# Fitting a nanobody to a DUF7832 domain-containing protein

The target was a DUF7832 domain-containing protein from Cytophagales.

Target sequence: MLYDQANDHQNKEEFMDLSLTHAHTHIGVFLGWIVQNDLASEDFEDEAGLQIRHFLQRSISCCIFSELWDGTISDDMLNNEAKKFADAYYATGNYIQDYRKIFPKHECMYLVEDTWGNYKKVAKILDMRFLEWKNMNS

Starting nanobody: QVQLQESGGGLVQPGGSLRLSCAASGFDVSNRGMRWYRQAPGEEREFVAFIRGYNGKTNYADSVKGRFTISRDNGKNTLYLQMNSLKPEDTAVYFCVAKEFRKGPSWGQGTQVTVSS

The predicted pose of the binder on its target:
């Protein structure tokens, strides 16, 4: 299952004439949060070890991390627990909804800056939503 | 293309030591999750050791904990298995394995380890 792809965002009215790079930020934030919380699949982690190390060291940004993996979030990148969470949270549109709410002063979600400060804001919400989801499914 | 070639196997007495090597090409060993498996005659392949790509943390089968050590040399692009205190039940063909995302595992040809008096 494909949860998101950067290329699909180019067709949205809100995206206008932005470069594709702007579609990678929210995707890279989620992917970064996955690897920071040890939620990647074994196979993805095995091959992506260099990019994971660089992300955890803050040597590559969320957007760059997403670009290296073609702007995709898919079930084969996620471990079993994260797949179930993504099915309930990402596939339903709830992640994008929360992402927009975190940055209410941005006219367009694609203009949210690719910064560690913004990563931390989203990661805090992801931590909360993941914990809530675990409590409902335990 | 990912290629893996094991070496360093041989005949050794119980209590002895061997170091297996796995020369890799087509990828960088330093950043990839790498595994050793073994297969005794008539048995299925059995997990032996794992080293995680991004942090280098290791994990071992219970049967080899404290005796075997997985490591890698980034400058030589080589994975190692140091085997100490060898037992007859360690007799097997040993394989190194790299999993390719969406392509499955790539196996080496294997190297024979025989522990016998």
């Amino acid at each position: 299952m494909l949860y998101d792809q950067a290329n699909d965002h180019q067709n949205k009215e809100e995206f206008m004439d932005l470069s594709l790079t702007h579609a990678h930020t929210h995707i890279g934030v989620f992917l970064g949060w996955i690897v920071q919380n040890d939620l990647a699949s074994e196979d993805f982690e095995d091959e992506a070890g260099l990019q994971i190390r660089h992300f955890l060291q803050r040597s590559i940004s969320c957007c760059i991390f997403s670009e290296l993996w073609d702007g995709t979030i898919s079930d084969d990148m996620l471990n079993n627990e994260a797949k179930k969470f993504a099915d309930a949270y990402y596939a339903t549109g709830n992640y994008i909804q929360d992402y927009r709410k975190i940055f209410p002063k941005h006219e367009c979600m694609y203009l949210v800056e690719d910064t560690w400060g913004n990563y931390k804001k989203v990661a805090k919400i992801l931590d909360m939503r993941f914990l809530e989801w675990k409590n409902m499914n335990s | 293309q990912v290629q893996l070639q094991e070496s360093g196997g041989g005949l050794v007495q119980p209590g002895g030591s061997l170091r297996l090597s796995c020369a890799a090409s087509g990828f960088d060993v330093s950043n990839r999750g790498m595994r050793w498996y073994r297969q005794a005659p008539g048995e299925e392949r059995e997990f032996v050791a794992f080293i995680r790509g991004y942090n280098g943390k290791t994990n071992y089968a219970d049967s080899v904990k404290g005796r075997f050590t997985i490591s890698r040399d980034n400058g030589k692009n080589t994975l190692y298995l140091q085997m100490n205190s060898l037992k007859p039940e360690d007799t097997a063909v040993y394989f190194c394995v790299a999993k390719e995302f969406r392509k499955g595992p790539s196996w080496g040809q294997g190297t024979q380890v025989t522990v016998s008096s």

Nothing here was measured experimentally; all structures and binding effects are computational predictions.

## 1. K99R

Lys99, in the binder's CDR3 loop, formed salt bridges with target Glu42 and Asp43. Incorporating K99R boosted predicted affinity, and this variant became the incumbent, the best design so far. Arg99 bridged only to Asp43 but also packed against it, suggesting that the broad guanidinium group suited this acidic patch.

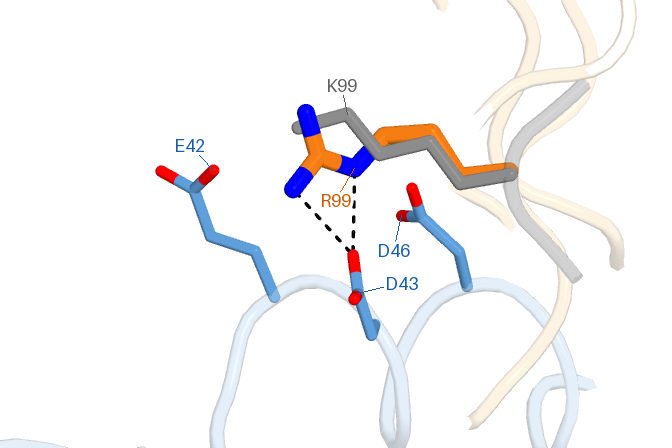
K99R, with the old side chain gray, the new one orange, and target Glu42, Asp43 and Asp46 blue. These views use one predicted model apiece and draw its polar contacts as dashes; the text counts only contacts that most of the models share.

## 2. Y54H/E100R

In CDR2, Tyr54 hydrogen-bonded to target Asp38 and lay against Glu45, Gly49, Ice52, Arg53 and Leu56. CDR3's Glu100 grazed target Asp43 and Glu47. The variant was predicted to outperform the incumbent by a wide margin, and replaced it.

His54 kept the packing without the Asp38 bond, while Arg100 remained peripheral. Binder Asn31 gained a backbone hydrogen bond with target Leu50, and binder Arg32 a salt bridge with Glu47. Reversing a negative charge beside two carboxylates plausibly helped, although neither swap was tested alone.

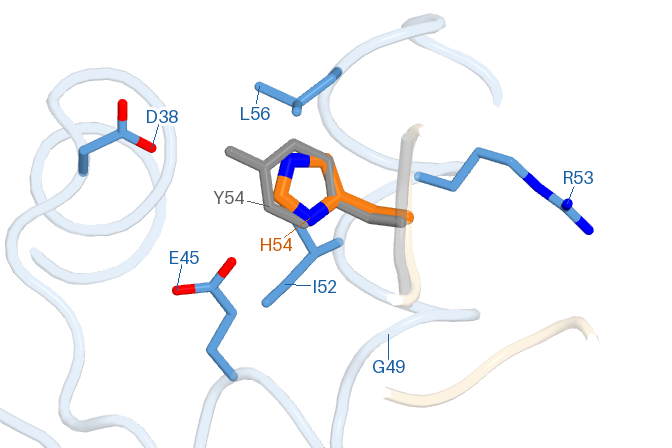
Y54H beside target Asp38, Glu45, Gly49, Ile52, Arg53 and Leu56.

## 3. S30N/N31D

In CDR1, Ser30 brushed target Arg53, while Asn31 hydrogen-bonded to it and held Leu50 through packing and a backbone bond. S30N/N31D was predicted to enhance affinity and was carried forward.

Asp31 kept the Leu50 contacts and formed a salt bridge with Arg53. Backbone hydrogen bonds appeared from binder Asn30 and Gly53 to target Arg53, and from binder Gly33 to Asp46. Together these may have outweighed a lost bridge between binder Arg52 and target Asp38.

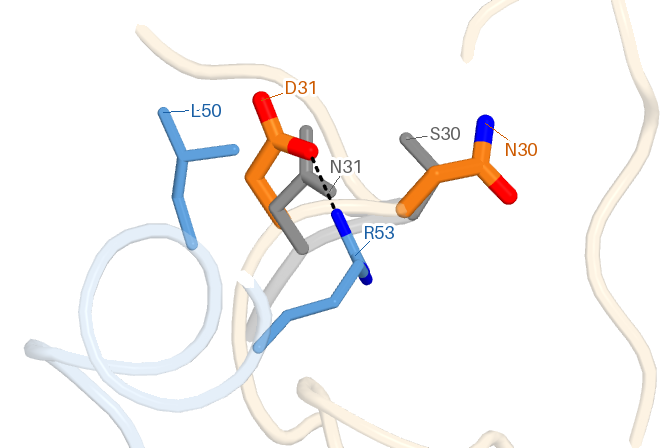
S30N/N31D beside target Leu50 and Arg53.

## 4. D31N/R99K

Binder Asp31 paired with target Arg53, while Arg99 by now bridged Glu42 and Asp43 and rested on Asp46. Following these two reversions, the modelled complex was less stable, and the incumbent stayed. Asn31 offered Arg53 only a hydrogen bond, and Lys99 reached only Glu42, although binder Arg52 regained Asp38. The result agreed with the earlier preference for Arg99, leaving Asp31's share uncertain.

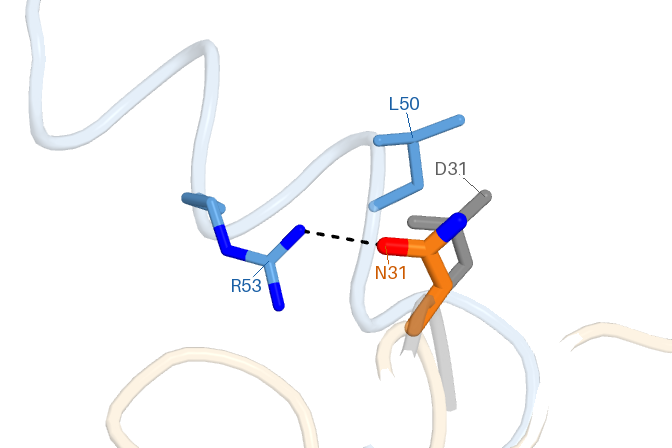
D31N beside target Leu50 and Arg53.

## 5. K103R

CDR3's Lys103 had no lasting contact with the target. K103R made predicted binding essentially no different and was not kept. Arg103 formed a salt bridge with target Glu47 as binder Arg32 lost its own, so one arginine apparently just displaced another.

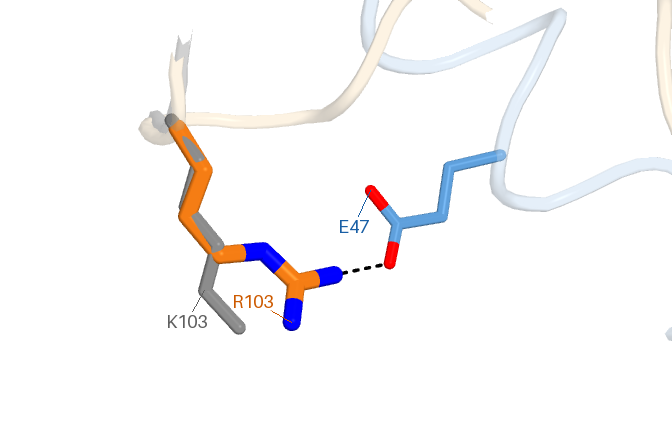
K103R beside target Glu47.

## 6. R52N/H54V

Binder Arg52 formed a salt bridge with target Glu45. His54 lay along the helical surface from Glu45 to Leu56, with a backbone hydrogen bond to Arg53. With both swapped, computed binding was about the same, and the incumbent remained. Asn52 only skimmed Glu45, and Val54 packed against just Gly49, Ile52 and Arg53. The contacts did not explain why these losses were tolerated.

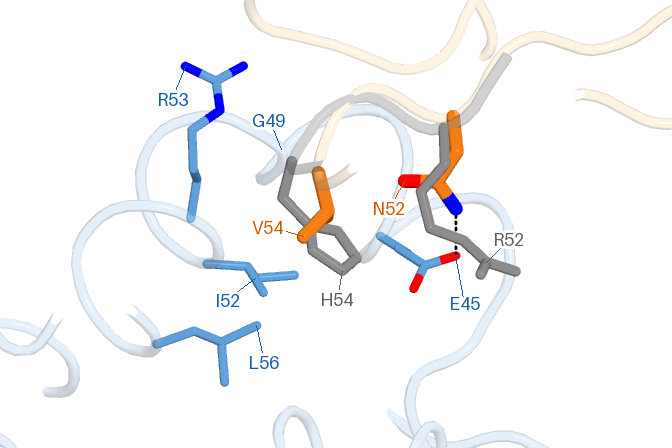
R52N/H54V beside target Glu45, Gly49, Ile52, Arg53 and Leu56.

## 7. H54D/F101R

While binder His54 covered that helical surface, CDR3's Phe101 nestled among target Asp43, Phe44, Glu47, Trp69, Asp76 and Met77, with a backbone hydrogen bond to Glu47. Incorporating H54D/F101R sharply reduced predicted affinity, and the variant was dropped. No reliable binding geometry emerged. Arginine may have been ill suited to the aromatic and methionine surface, or Asp54 may have been repelled by target Glu45.

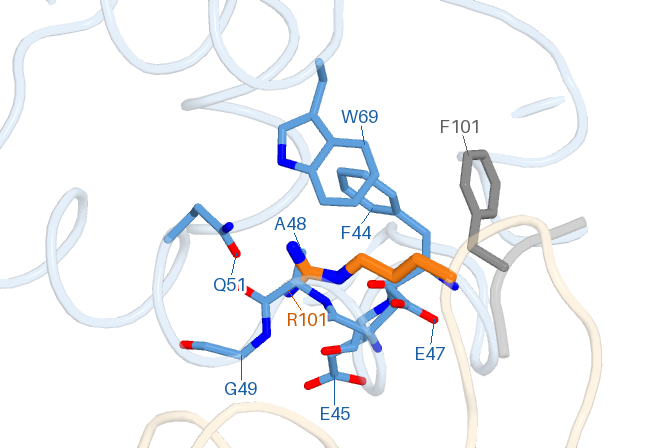
F101R laid onto the earlier design's pose, with target Phe44, Glu45, Glu47, Ala48, Gly49, Gln51 and Trp69.

## 8. D31L/F50V

Binder Asp31 engaged target Leu50 and Arg53, whereas CDR2's Phe50 scarcely reached Asp46. The variant roughly matched the incumbent in predicted binding and was not adopted. Leu31 kept both Leu50 contacts without the salt bridge, and Val50 made no steady contact. Binder Arg35 and Arg52 gained bridges to target Glu42 and Asp38, respectively. Either these compensated, or the Asp31 bridge contributed little.

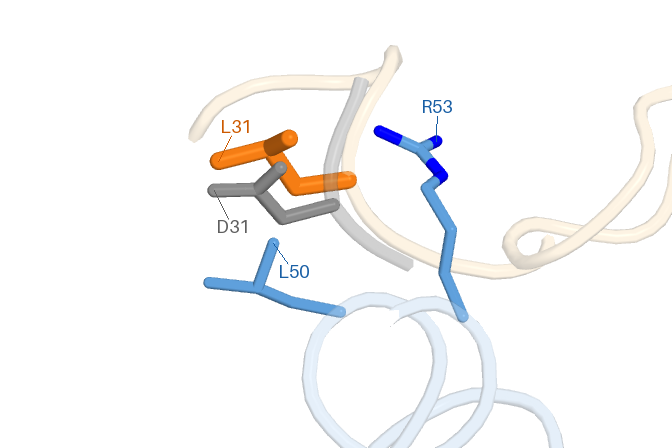
D31L beside target Leu50 and Arg53.

## 9. F50K/N55D

In CDR2, Phe50 lightly touched target Asp46, and Asn55 had no regular partner. F50K/N55D was predicted to enhance affinity and became the incumbent.

Neither new residue held a steady target contact, but binder Arg35 gained packing and a salt bridge with Glu42, and Arg52 regained Asp38. The same gains had accompanied D31L/F50V, but here the Asp31 bridge survived. That difference, or longer-range attraction between Lys50 and the acidic surface, could explain the benefit.

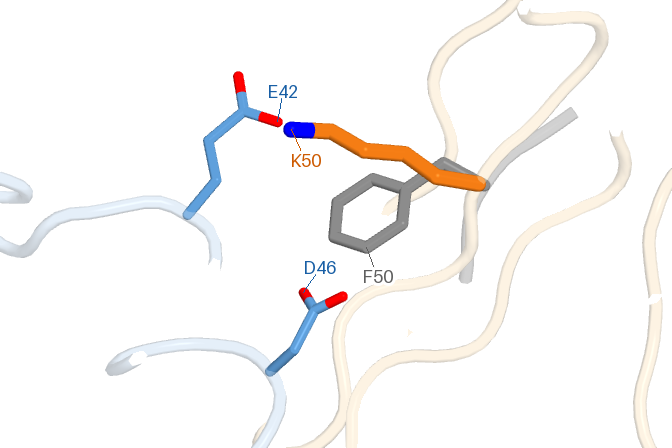
F50K beside target Glu42 and Asp46.

## 10. D31H/R32V

Binder Asp31 paired with target Arg53, while Arg32 leaned on Asp46 and bridged to Glu47. Following D31H/R32V, the modelled complex was far less stable, so the incumbent stood.

Both bridges vanished. His31 still touched Leu50, but its backbone bond moved to Gly49, and Val32 hardly met Asp46. Binder Arg35 and His54 lost packing against Glu42 and Leu56, respectively. Since the Asp31 bridge had been dispensable before, losing Arg32 or shifting the loop may have mattered more.

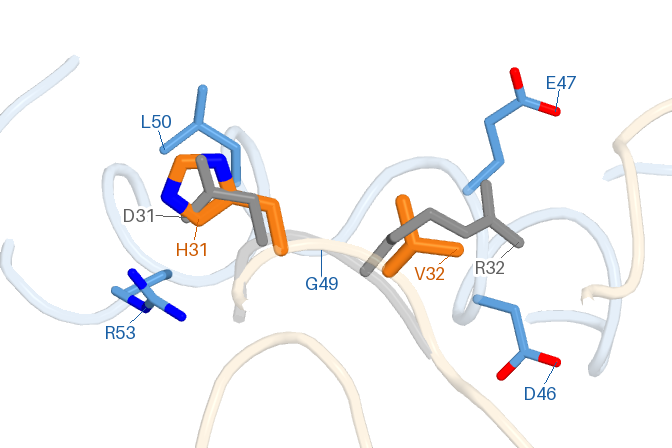
D31H/R32V beside target Asp46, Glu47, Gly49, Leu50 and Arg53.

## 11. D31N/R99V

Binder Asp31 bridged to target Arg53, and Arg99 engaged Glu42, Asp43 and Asp46. D31N/R99V made predicted binding much weaker and was discarded. Asn31 hydrogen-bonded to Arg53, Val99 merely packed against Asp43, and binder Arg35 and His54 again lost some packing. The drop was larger than with D31N/R99K, albeit from a different incumbent, suggesting that positive charge at position 99 mattered.

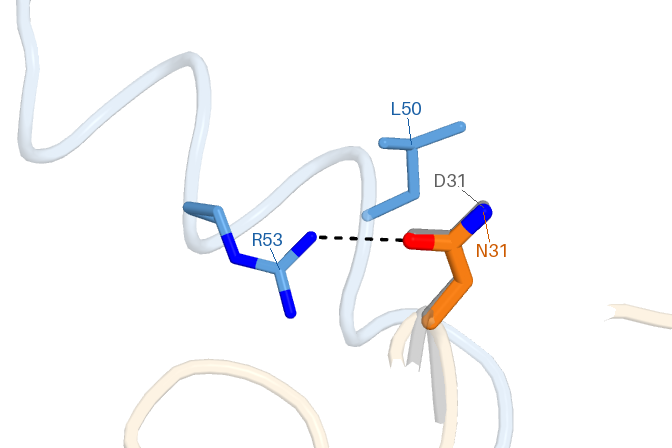
D31N beside target Leu50 and Arg53.

## 12. G53R/F101L

CDR2's Gly53 made a backbone hydrogen bond to target Arg53, and binder Phe101 occupied the patch around Phe44 and Trp69. With G53R/F101L, computed binding suffered greatly, and the incumbent was retained. The variant could not be placed with confidence. The new arginine might have crowded or repelled target Arg53, and leucine might have covered the aromatic patch poorly.

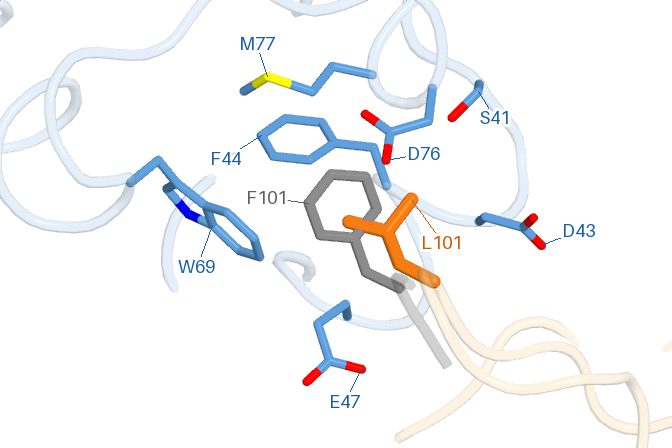
F101L beside target Ser41, Asp43, Phe44, Glu47, Trp69, Asp76 and Met77.

## 13. G33L

CDR1's Gly33 shared a backbone-to-backbone hydrogen bond with target Asp46. Incorporating G33L greatly reduced predicted affinity, and the swap was rejected. No dependable pose was found. The two main chains probably approached too closely to admit a leucine side chain.

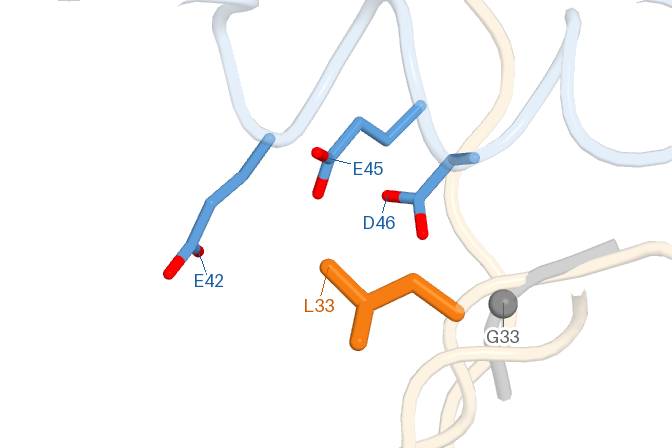
G33L beside target Glu42, Glu45 and Asp46.

## 14. H54V/F101H

Binder His54 spanned the surface from target Glu45 to Leu56, and Phe101 covered the patch containing Phe44, Trp69 and Met77. The incumbent was predicted to be the better binder and stayed.

Both new residues kept their backbone bonds, but Val54 packed only against Ile52, and His101 only against Phe44, Trp69 and Asp76. Binder Arg32 also lost its Glu47 bridge. Because Val54 had been tolerated alongside R52N, the smaller, more polar ring at 101 was the likelier cause.

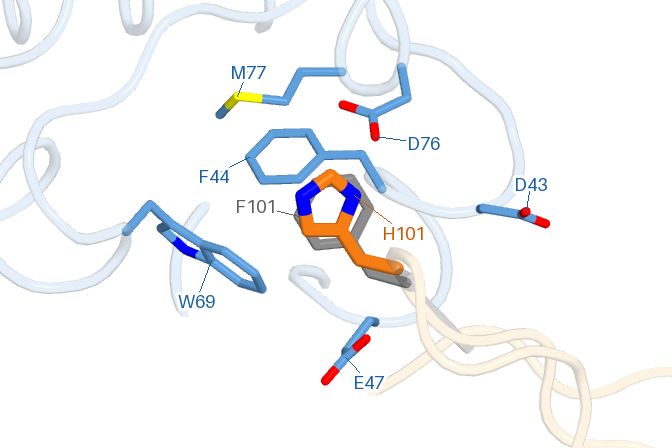
F101H beside target Asp43, Phe44, Glu47, Trp69, Asp76 and Met77.

## 15. D31Q/R102Y

Binder Asp31 held target Leu50 and Arg53. CDR3's Arg102 hydrogen-bonded to target Ser74 and lay against Asp76 in a salt bridge. D31Q/R102Y was predicted to reduce affinity severely and was set aside. Its placement was too uncertain to assign contacts. Tyrosine's inability to form an ion pair with Asp76 was a plausible cause, though Gln31 may have contributed.

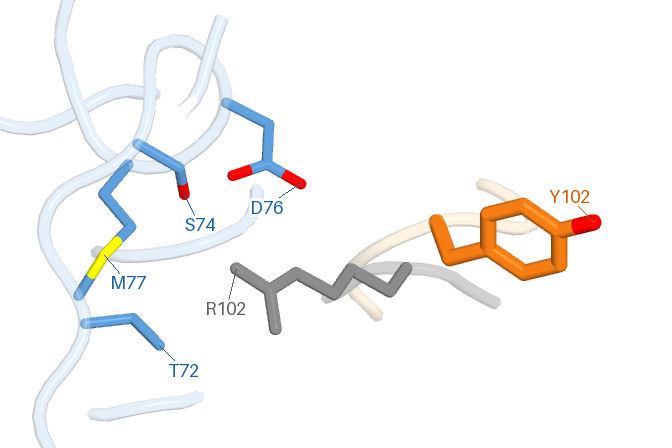
R102Y laid onto the earlier design's pose, with target Thr72, Ser74, Asp76 and Met77.

## What the target wants from a binder

The best design was variant 9, carrying S30N/N31D/F50K/Y54H/N55D/K99R/E100R. It was predicted to bind far better than the starting nanobody, through a confidently modelled interface.

Final sequence: QVQLQESGGGLVQPGGSLRLSCAASGFDVNDRGMRWYRQAPGEEREFVAKIRGHDGKTNYADSVKGRFTISRDNGKNTLYLQMNSLKPEDTAVYFCVARRFRKGPSWGQGTQVTVSS

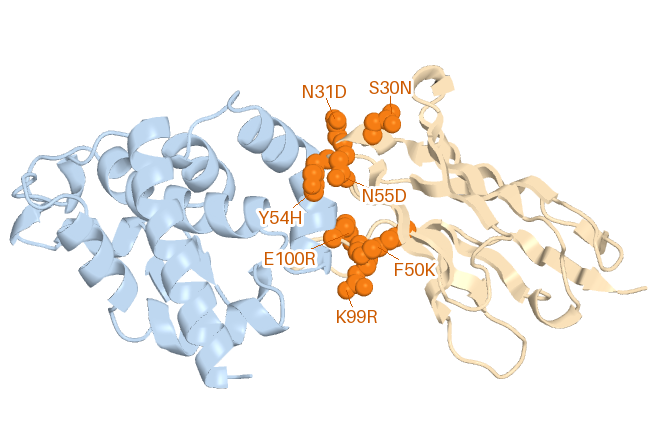
The final complex, with the target pale blue, the binder pale orange, and side chains that differ from the start as orange spheres.

The predictions favored positive charge facing this largely helical, acidic site. Binder Arg99 met target Glu42 and Asp43, Arg35 met Glu42 and Asp46, Arg32 met Glu47, and Arg102 met Asp76. At position 99, arginine did better than lysine. The target's basic Arg53 instead took backbone hydrogen bonds and a replaceable salt bridge from binder Asp31.

They also favored phenylalanine at binder position 101, against target Phe44, Trp69 and Met77: every replacement fared worse, though each came with a second swap. Glycine was preferred at 33, and possibly at 53. Positions 52 and 54 were more forgiving, and swaps outside direct contact, at 50 and 55, helped jointly.

The predictions argued against bulk at binder position 33 and, less directly, against removing positive charge at 32, 99 or 102. An arginine at 103 that merely took over another's partner brought no advantage.